The target was NrdI, the class Ib ribonucleoside-diphosphate reductase assembly flavoprotein from Enterococcaceae.

Target sequence: MLIVYLTLTGNTRRFVKKLEMDSLEIDSMNPFVQVDQPFVLVAPTYDIEATECINDFIEHENNLEHLKGVIGGGNLNFGDLFVFTAKDLSKEYDSDLLYSFEYSGTDVDVQNIKDIIEKLD

Starting minibinder sequence: SEEELEEIVEKGGARYLKELRKNGKKLILDQYFLEKASKQVLIYYLIEKGKLDKDNFDEEEFEEAVDDIDDEMYNLFNEFAREFVFDYFKKNQ

The predicted pose of the binder on its target:
């Protein structure tokens, strides 16, 4: 399973490194990369102007066909807005919101996500 | 220690937020601002610990210093910085 992610401050990258899986970081200046394999998207939580490159990536070529789920990174202090970017992506592309974590996650978050991804295969 | 880390975060956060207001910045509490503020406080912490040069460091040096931080400590740092920033906005509404 490929892990595709966006990071603006490094927290998402720090989390994805802990998964020790094949990964692709979305280039916000050029998100138009085709992935011909199943992937899970890890999205941070920002206003659409900062994250619309994620939508561009998903909609490029046949990428949407390979999207198996969305994982959100955020901050619980925002209450109902917690991981709204990932929630919005899940709704827009009819893809499951698999997991949510804060900042760069914990070892428990890493293990839970590895377990979830294993079951997707 | 946890108490020492919390004290450093409070001092660094207060300095950073005061400096932004002094420069006429309009402060908007969103997740991007929170993460930017946390990063600046972390830079201050690393300088205080002698892990970064206050006058001359680049992004690669910052990332290397951050990679040396234990994950449990990194997460605790973010928790303290987050709470400090949110408390600041509550008091200054």
């Amino acid at each position: 399973m490929l892990i595709v992610y966006l990071t603006l401050t490094g927290n998402t990258r720090r989390f994805v490194k802990k998964l020790e899986m094949d990964s692709l970081e979305i280039d916000s200046m050029n998100p138009f990369v085709q992935v011909d394999q199943p992937f899970v998207l890890v999205a941070p939580t920002y206003d659409i102007e900062a994250t619309e490159c994620i939508n561009d990536f998903i909609e490029h070529e046949n990428n949407l066909e390979h999207l198996k789920g969305v994982i959100g990174g955020g901050n619980l202090n925002f209450g109902d807005l917690f991981v709204f970017t990932a929630k919005d992506l899940s709704k827009e592309y009819d893809s499951d919101l698999l997991y949510s974590f804060e900042y760069s996650g914990t070892d428990v978050d890493v293990q839970n996500i590895k377990d979830i991804i294993e079951k997707l295969d | 220690s946890e108490e020492e880390l919390e004290e450093i975060v409070e001092k660094g956060g207060a300095r950073y937020l005061k400096e932004l207001r002094k420069n006429g910045k309009k402060l908007i509490l969103d997740q991007y601002f929170l993460e930017k503020a946390s990063k600046q406080v972390l830079i201050y912490y690393l300088i205080e610990k002698g892990k970064l040069d206050k006058d001359n460091f680049d992004e690669e040096e910052f990332e290397e210093a951050v990679d040396d931080i234990d994950d449990e400590m990194y997460n605790l740092f973010n928790e303290f910085a987050r709470e400090f920033v949110f408390d600041y906005f509550k008091k200054n509404q």

All structures and effects on binding are a prediction model's estimates, presumably reasonable but never measured.

## Mutant 1

The replacements L34A and R82K lowered computed binding relative to the starting design. In the binder, Leu34 of helix 2 had rested against target Asn75 and Phe78, while Arg82 of helix 4 had touched target Asn77 and formed a salt bridge with Glu102. The mutant could not be placed reliably, leaving the cause unclear.

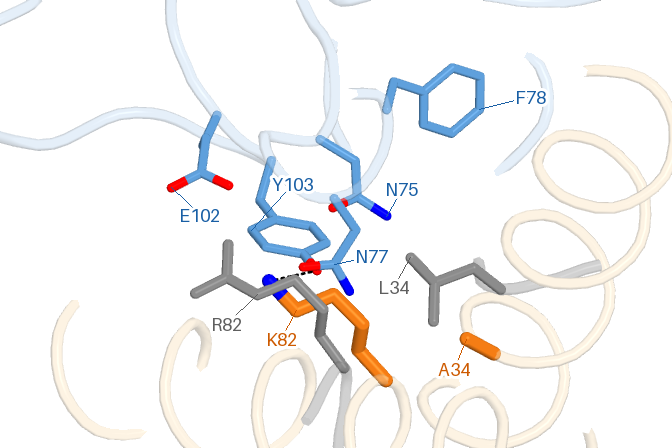
L34A and R82K near target Asn75, Asn77, Phe78 and Glu102, with old side chains gray, new ones orange and target residues blue. These views use one predicted model apiece and draw its polar contacts as dashes; a bond that most other predictions lack is treated as absent in the text.

## Mutant 2

With E63Q and I69T, computed binding went down. Binder Glu63, in helix 3, had only grazed target Arg13, and the loop residue Ile69 had hydrogen-bonded to target Arg14 through its backbone. Threonine could in principle keep that bond, but no dependable complex emerged to show whether it did.

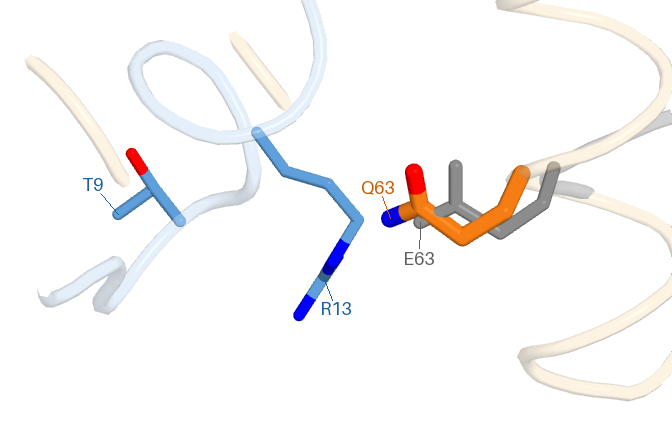
E63Q beside target Thr9 and Arg13.

## Mutant 3

D70L with Y74F reduced computed binding, so the starting design was retained. The binder's loop residue Asp70 had lain at the fringe of target Arg14, whereas Tyr74, in helix 4, had leaned on target Arg14 and Ser104 and hydrogen-bonded to Asn11. Losing the tyrosine hydroxyl may have mattered, although the mutant's placement was uncertain.

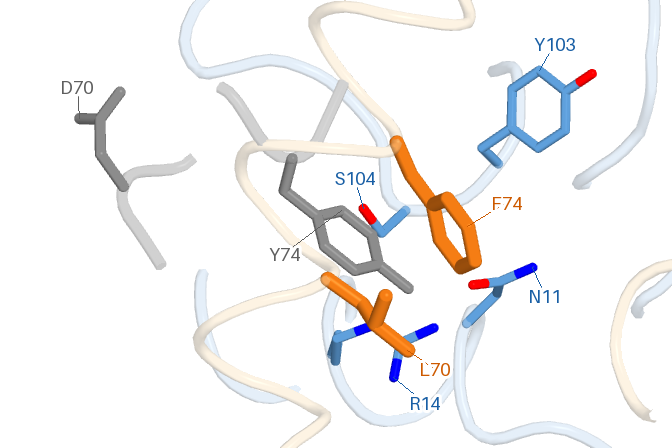
D70L and Y74F with target Asn11, Arg14 and Ser104.

## Mutant 4

E35D and R82Q raised computed binding, and both were carried forward. In helix 2, the shorter Asp35 still touched target Thr9 and Tyr46, keeping the hydrogen bond to Tyr46 but not that to Thr9. Gln82 exchanged arginine's contacts with target Asn77 and Glu102 for a hydrogen bond to Asn75 and contact with Tyr103.

Elsewhere, binder Gln31 reached target Gly74, binder Lys39 met target Thr9, and binder Asn78 hydrogen-bonded to target Asn11. The shorter side chains may have let both helices settle more closely, though neither replacement could be credited alone.

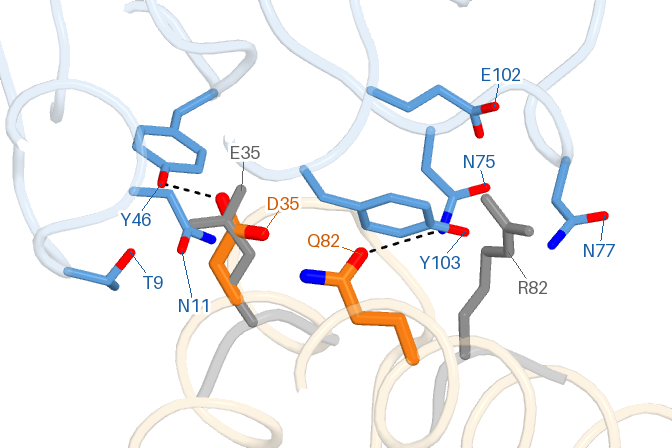
E35D and R82Q among target Thr9, Tyr46, Asn75, Glu102 and Tyr103.

## Mutant 5

When F33M and E79K were added, computed binding went up, giving a new best design so far. Binder position 33, in helix 2, made no lasting target contact in either form, and position 79, in helix 4, lay against target Tyr103 before and after. Binder Glu83 lost hydrogen bonds to target Asn77 and Tyr103, so the contacts did not readily explain the gain, despite added packing between binder Tyr74 and target Asn11.

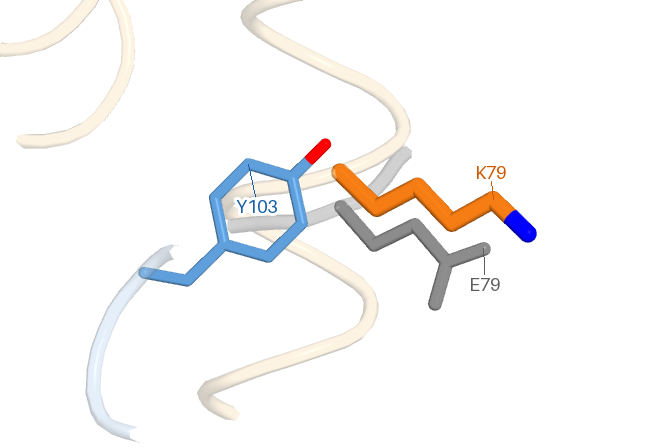
E79K beside target Tyr103.

## Mutant 6

Q31E and Y32L, neighbours in helix 2, took computed binding below that of the best design so far. Like glutamine, Glu31 fitted among target Thr45, Tyr46, Gly74, Asn75 and Phe78 and bonded to the Asn75 backbone. Leu32 kept tyrosine's partners, target Leu8 and Tyr46, but binder Asn78 lost its bond to target Asn11. An enclosed charge or a smaller hydrophobic surface could have been responsible.

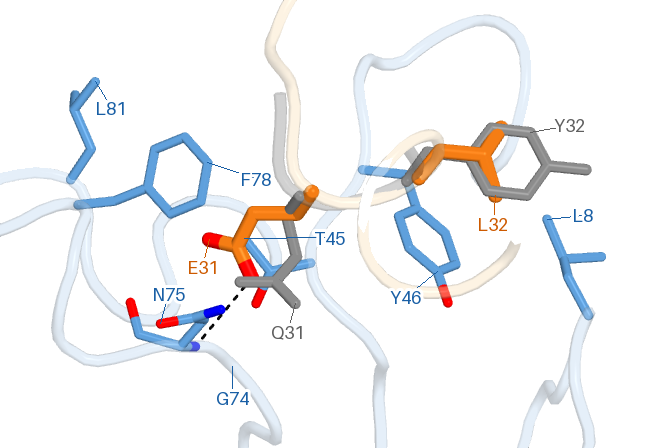
Q31E and Y32L with target Leu8, Thr45, Tyr46, Asn75 and Phe78.

## Mutant 7

Combining Y32L with L34S sent computed binding down sharply. Binder Tyr32 had covered target Leu8 and Tyr46, and binder Leu34 had met target Phe78. No trustworthy arrangement was found for the mutant, perhaps because helix 2 lost nonpolar surface at both patches.

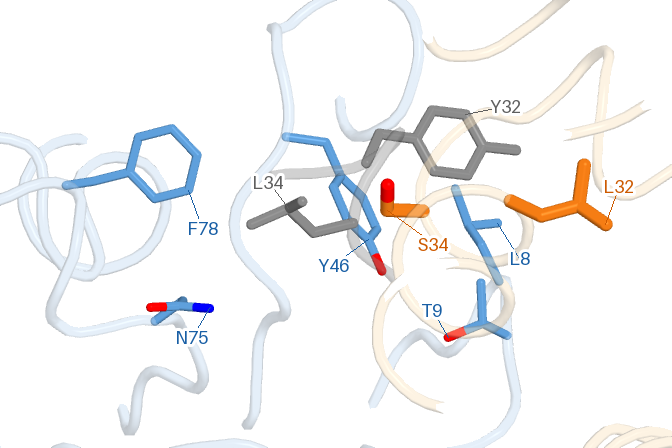
Y32L and L34S laid onto the earlier design's pose, near target Leu8, Tyr46 and Phe78.

## Mutant 8

L17I and Y32L produced a large fall in computed binding. Binder position 17, in helix 1, had no consistent target partner, and Leu32 still reached target Leu8 and Tyr46. However, binder Gln31 lost its contact with target Gly74 and its bond to the Asn75 backbone, and binder Lys39 left target Thr9, suggesting that helix 2 had shifted.

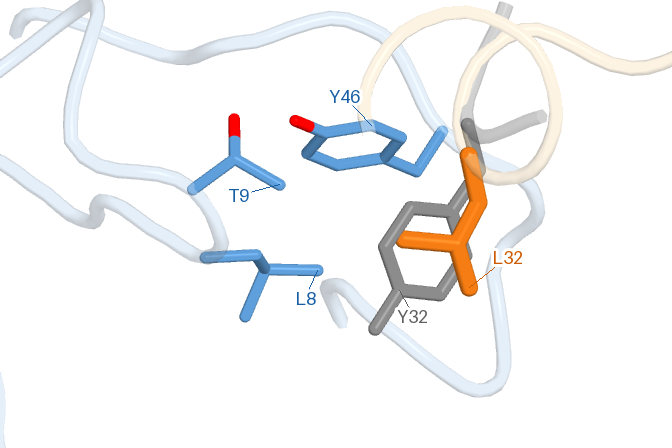
Y32L beside target Leu8, Thr9 and Tyr46.

## Mutant 9

With Y32L and F86I, computed binding dropped steeply. Leu32 retained contact with target Leu8 and Tyr46, while Ile86, in helix 4, only brushed target Asn77, where phenylalanine had rested. Binder Gln31 lost its bond to the target Asn75 backbone, and target Asn11 lost packing with binder Tyr74 and its bond to binder Asn78. The disturbance thus seemed to extend beyond the replaced residues.

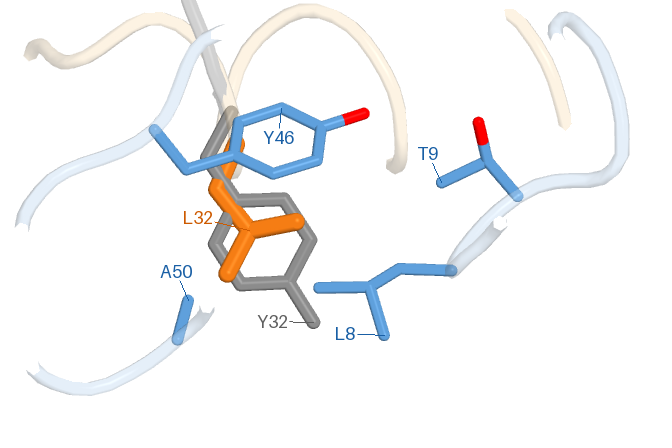
Y32L with target Leu8, Thr9, Tyr46 and Ala50.

## Mutant 10

Q31M and Y32W greatly lowered computed binding. Binder Gln31 had hydrogen-bonded to the target Asn75 backbone, which methionine's side chain is poorly equipped to do, and tryptophan may have been too bulky for tyrosine's place against target Leu8 and Tyr46. Without a reliable complex, both explanations remained conjecture.

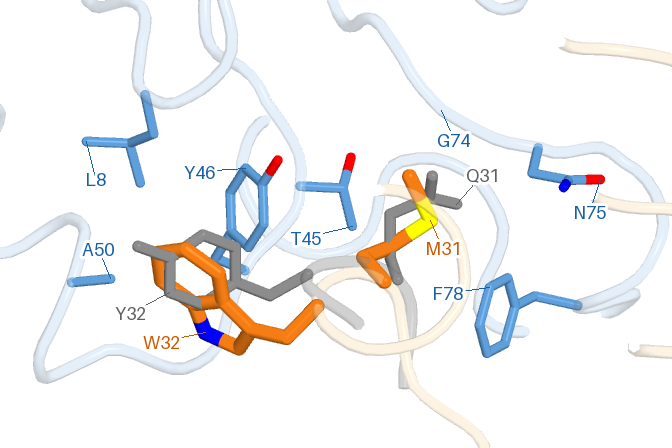
Q31M and Y32W among target Leu8, Tyr46, Asn75 and Phe78.

## Mutant 11

After L34S and F86I, computed binding went far down. Binder Leu34 and Phe86 had contacted the adjacent target residues Phe78 and Asn77, respectively, and the mutant's position was unresolved. As in mutant 7, a small polar serine was plausibly a poor partner for the target's aromatic ring.

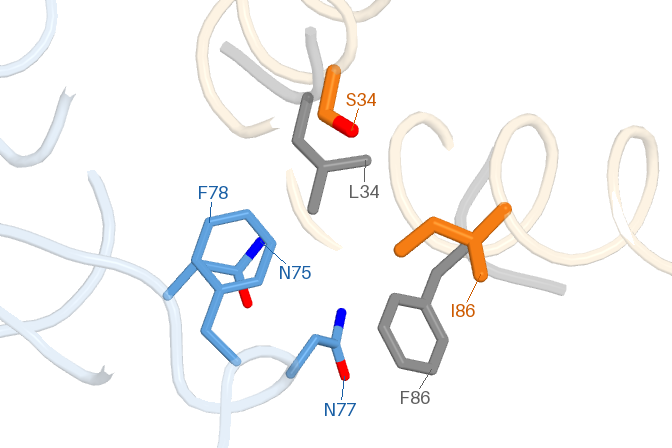
L34S and F86I near target Asn75, Asn77 and Phe78.

## Mutant 12

Q82S and F86I, both in helix 4, increased computed binding and were incorporated into the best design so far. Ser82 preserved the hydrogen bond to target Asn75 while giving up contact with Tyr103, which the binder's own Asn75 now touched. Ile86 sat against target Asn77, as phenylalanine had. A smaller polar residue at 82 may have eased the helix's approach, and isoleucine at 86 was at least tolerated in this setting.

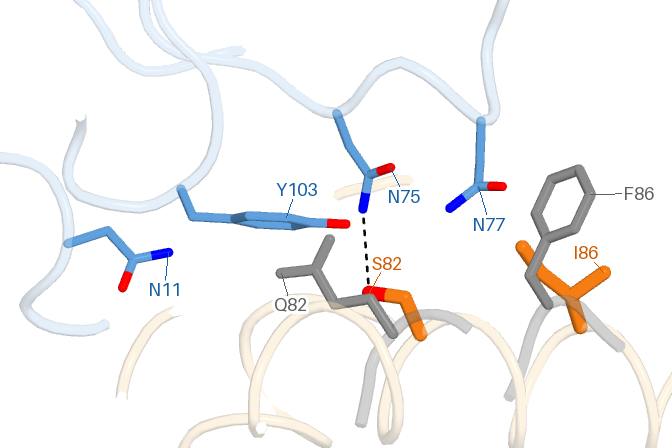
Q82S and F86I with target Asn75, Asn77 and Tyr103.

## Mutant 13

E19L with Y32L brought computed binding down from that new level. Binder position 19, in helix 1, formed no persistent target contact either way, and Leu32 met target Leu8 and Tyr46 just as tyrosine had. The contacts did not account for the decline.

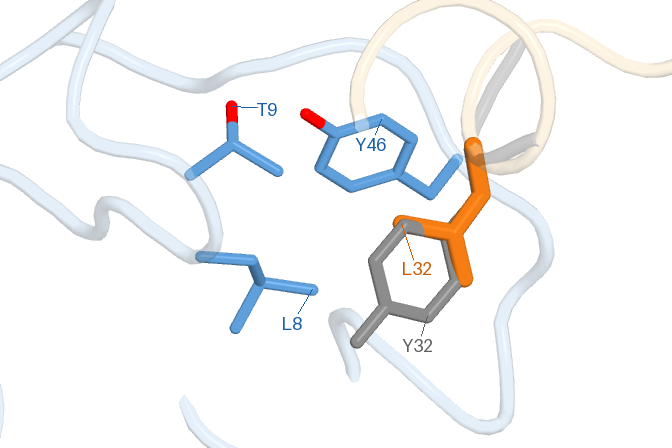
Y32L near target Leu8, Thr9 and Tyr46.

## Mutant 14

Pairing Y32L with K90R cut computed binding severely. Leu32 kept target Tyr46 but no longer reached Leu8, and binder Asn75 lost its bond to the backbone of target Ser104. Binder position 90, late in helix 4, had no regular target contact before or after, making the missing aromatic ring the likelier cause.

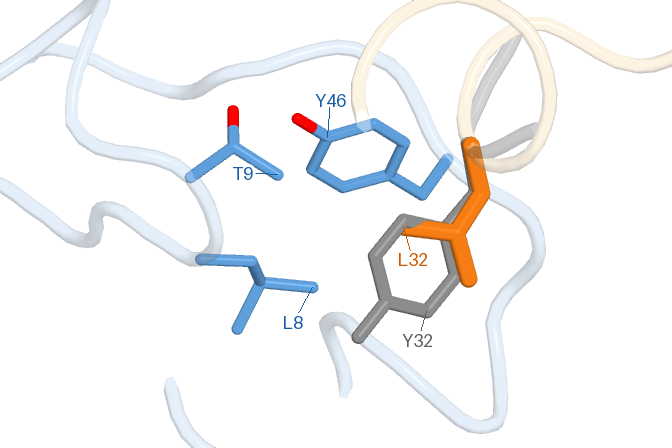
Y32L alongside target Leu8, Thr9 and Tyr46.

## Mutant 15

With D71E and Y74L in helix 4, computed binding fell markedly. Glu71 kept the salt bridge to target Lys18 but lost that to Arg14, instead touching Thr106 and bonding to the backbone of Asp107, whose like charge remained close. Leu74 scarcely reached target Arg14 and lost Asn11 and Ser104.

Binder Val66 and Ile69 also lost their backbone bonds to target Arg14, which now touched Val66 and paired with binder Glu63. The original side chains had probably helped to orient this arginine.

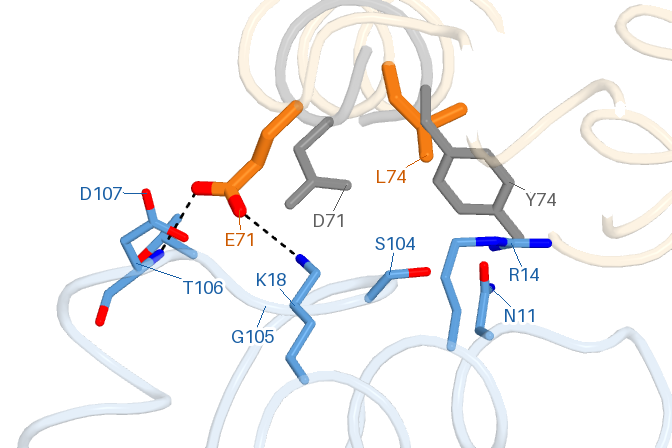
D71E and Y74L among target Asn11, Arg14, Lys18 and Asp107.

## Mutant 16

K39L and D70V led to a steep decline in computed binding. Binder Lys39, in helix 2, had lain against target Thr9, and binder Asp70 had made only glancing contact with target Arg14. The mutant could not be positioned with confidence, and these modest contacts did not explain so large a loss.

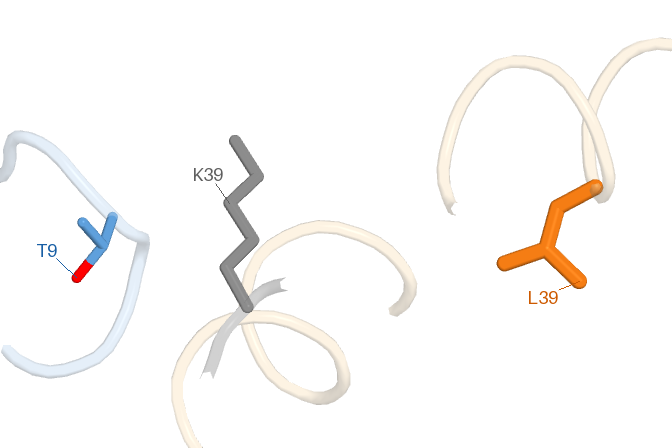
K39L laid onto the earlier design's pose, beside target Thr9.

## Mutant 17

E59D and Y74Q drove computed binding far down. In helix 3, the shorter Asp59 lost glutamate's salt bridge to target Arg13. Gln74 lost target Asn11 and merely skimmed Arg14 and Ser104. Target Arg14 again traded its bonds to the binder's Val66 and Ile69 backbone for a salt bridge with Glu63. This echo of mutant 15 suggested that the Tyr74 ring held the arginine in place.

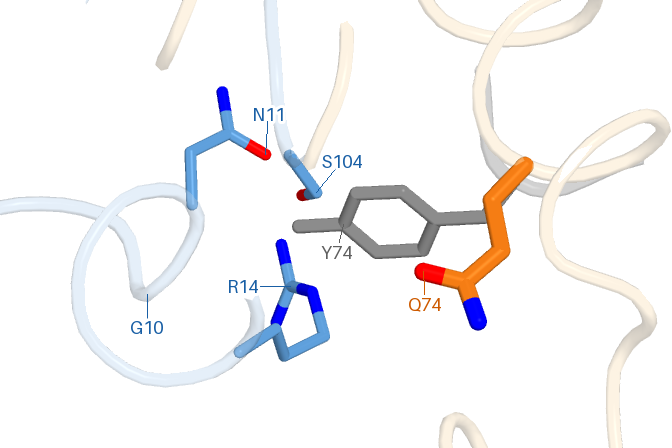
Y74Q with target Asn11, Arg14 and Ser104.

## Mutant 18

Under E59K and I86F, computed binding decreased sharply. Lys59 lost the salt bridge to target Arg13, whose positive charge it now shared, while the restored Phe86 kept contact with target Asn77. Packing of binder Lys39 against target Thr9 and binder Glu63 against target Arg13 disappeared, as did the bond from binder Asn78 to target Asn11. Charge reversal was a plausible cause, although the reversion could also have contributed.

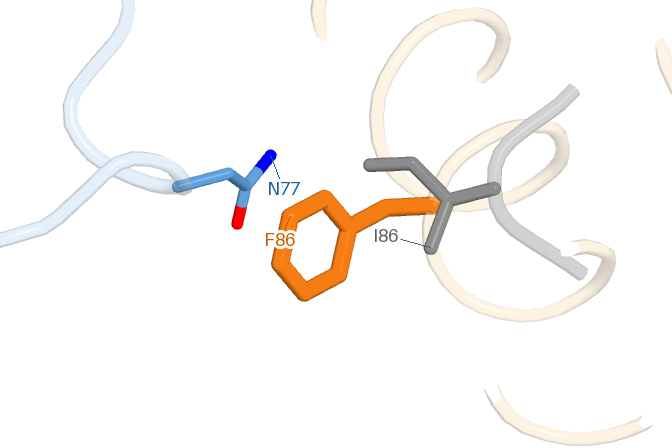
I86F beside target Asn77.

## The best design and the target's preferences

Mutant 12 was the best design overall, carrying F33M, E35D, E79K, R82S (by way of glutamine) and F86I. Its computed binding was far above that of the starting design, and its interface was predicted with confidence.

Final sequence: SEEELEEIVEKGGARYLKELRKNGKKLILDQYMLDKASKQVLIYYLIEKGKLDKDNFDEEEFEEAVDDIDDEMYNLFNKFASEFVIDYFKKNQ

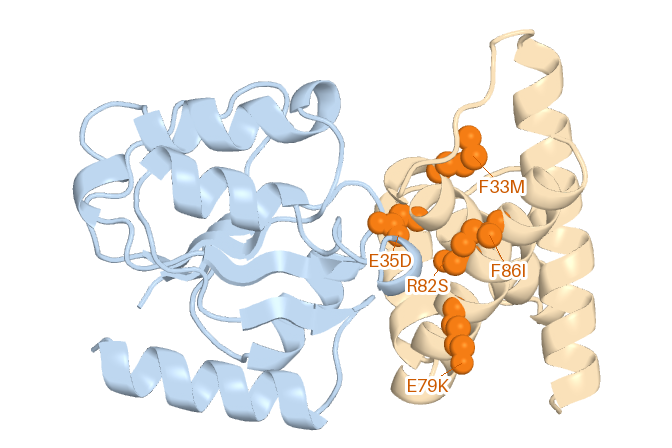
The final complex, with the target pale blue, the binder pale orange and side chains differing from the start as orange spheres.

Because replacements came in pairs, preferences at single positions remained inferences. In binder helix 2, the predictions favored a neutral amide, Gln31, against target Thr45 and Phe78; an aromatic Tyr32 over target Leu8 and Tyr46; a nonpolar Leu34 beside target Phe78; and a short acid, Asp35, bonded to target Tyr46.

In helix 4, they favored Tyr74 against target Asn11, Arg14 and Ser104, a small polar residue at 82 for target Asn75, and isoleucine at 86 alongside it. Binder Asn75 and Asn78, never varied, supplied hydrogen bonds to target Ser104, Gly105 and Asn11. Acidic binder residues at 59, 63, 67 and 71 complemented the target's basic Arg13, Arg14, Lys17 and Lys18.

The predictions disfavored every mutant that replaced binder Tyr32 or Tyr74, shrank Leu34, made Asp70 hydrophobic, or shortened Glu59 or reversed its charge.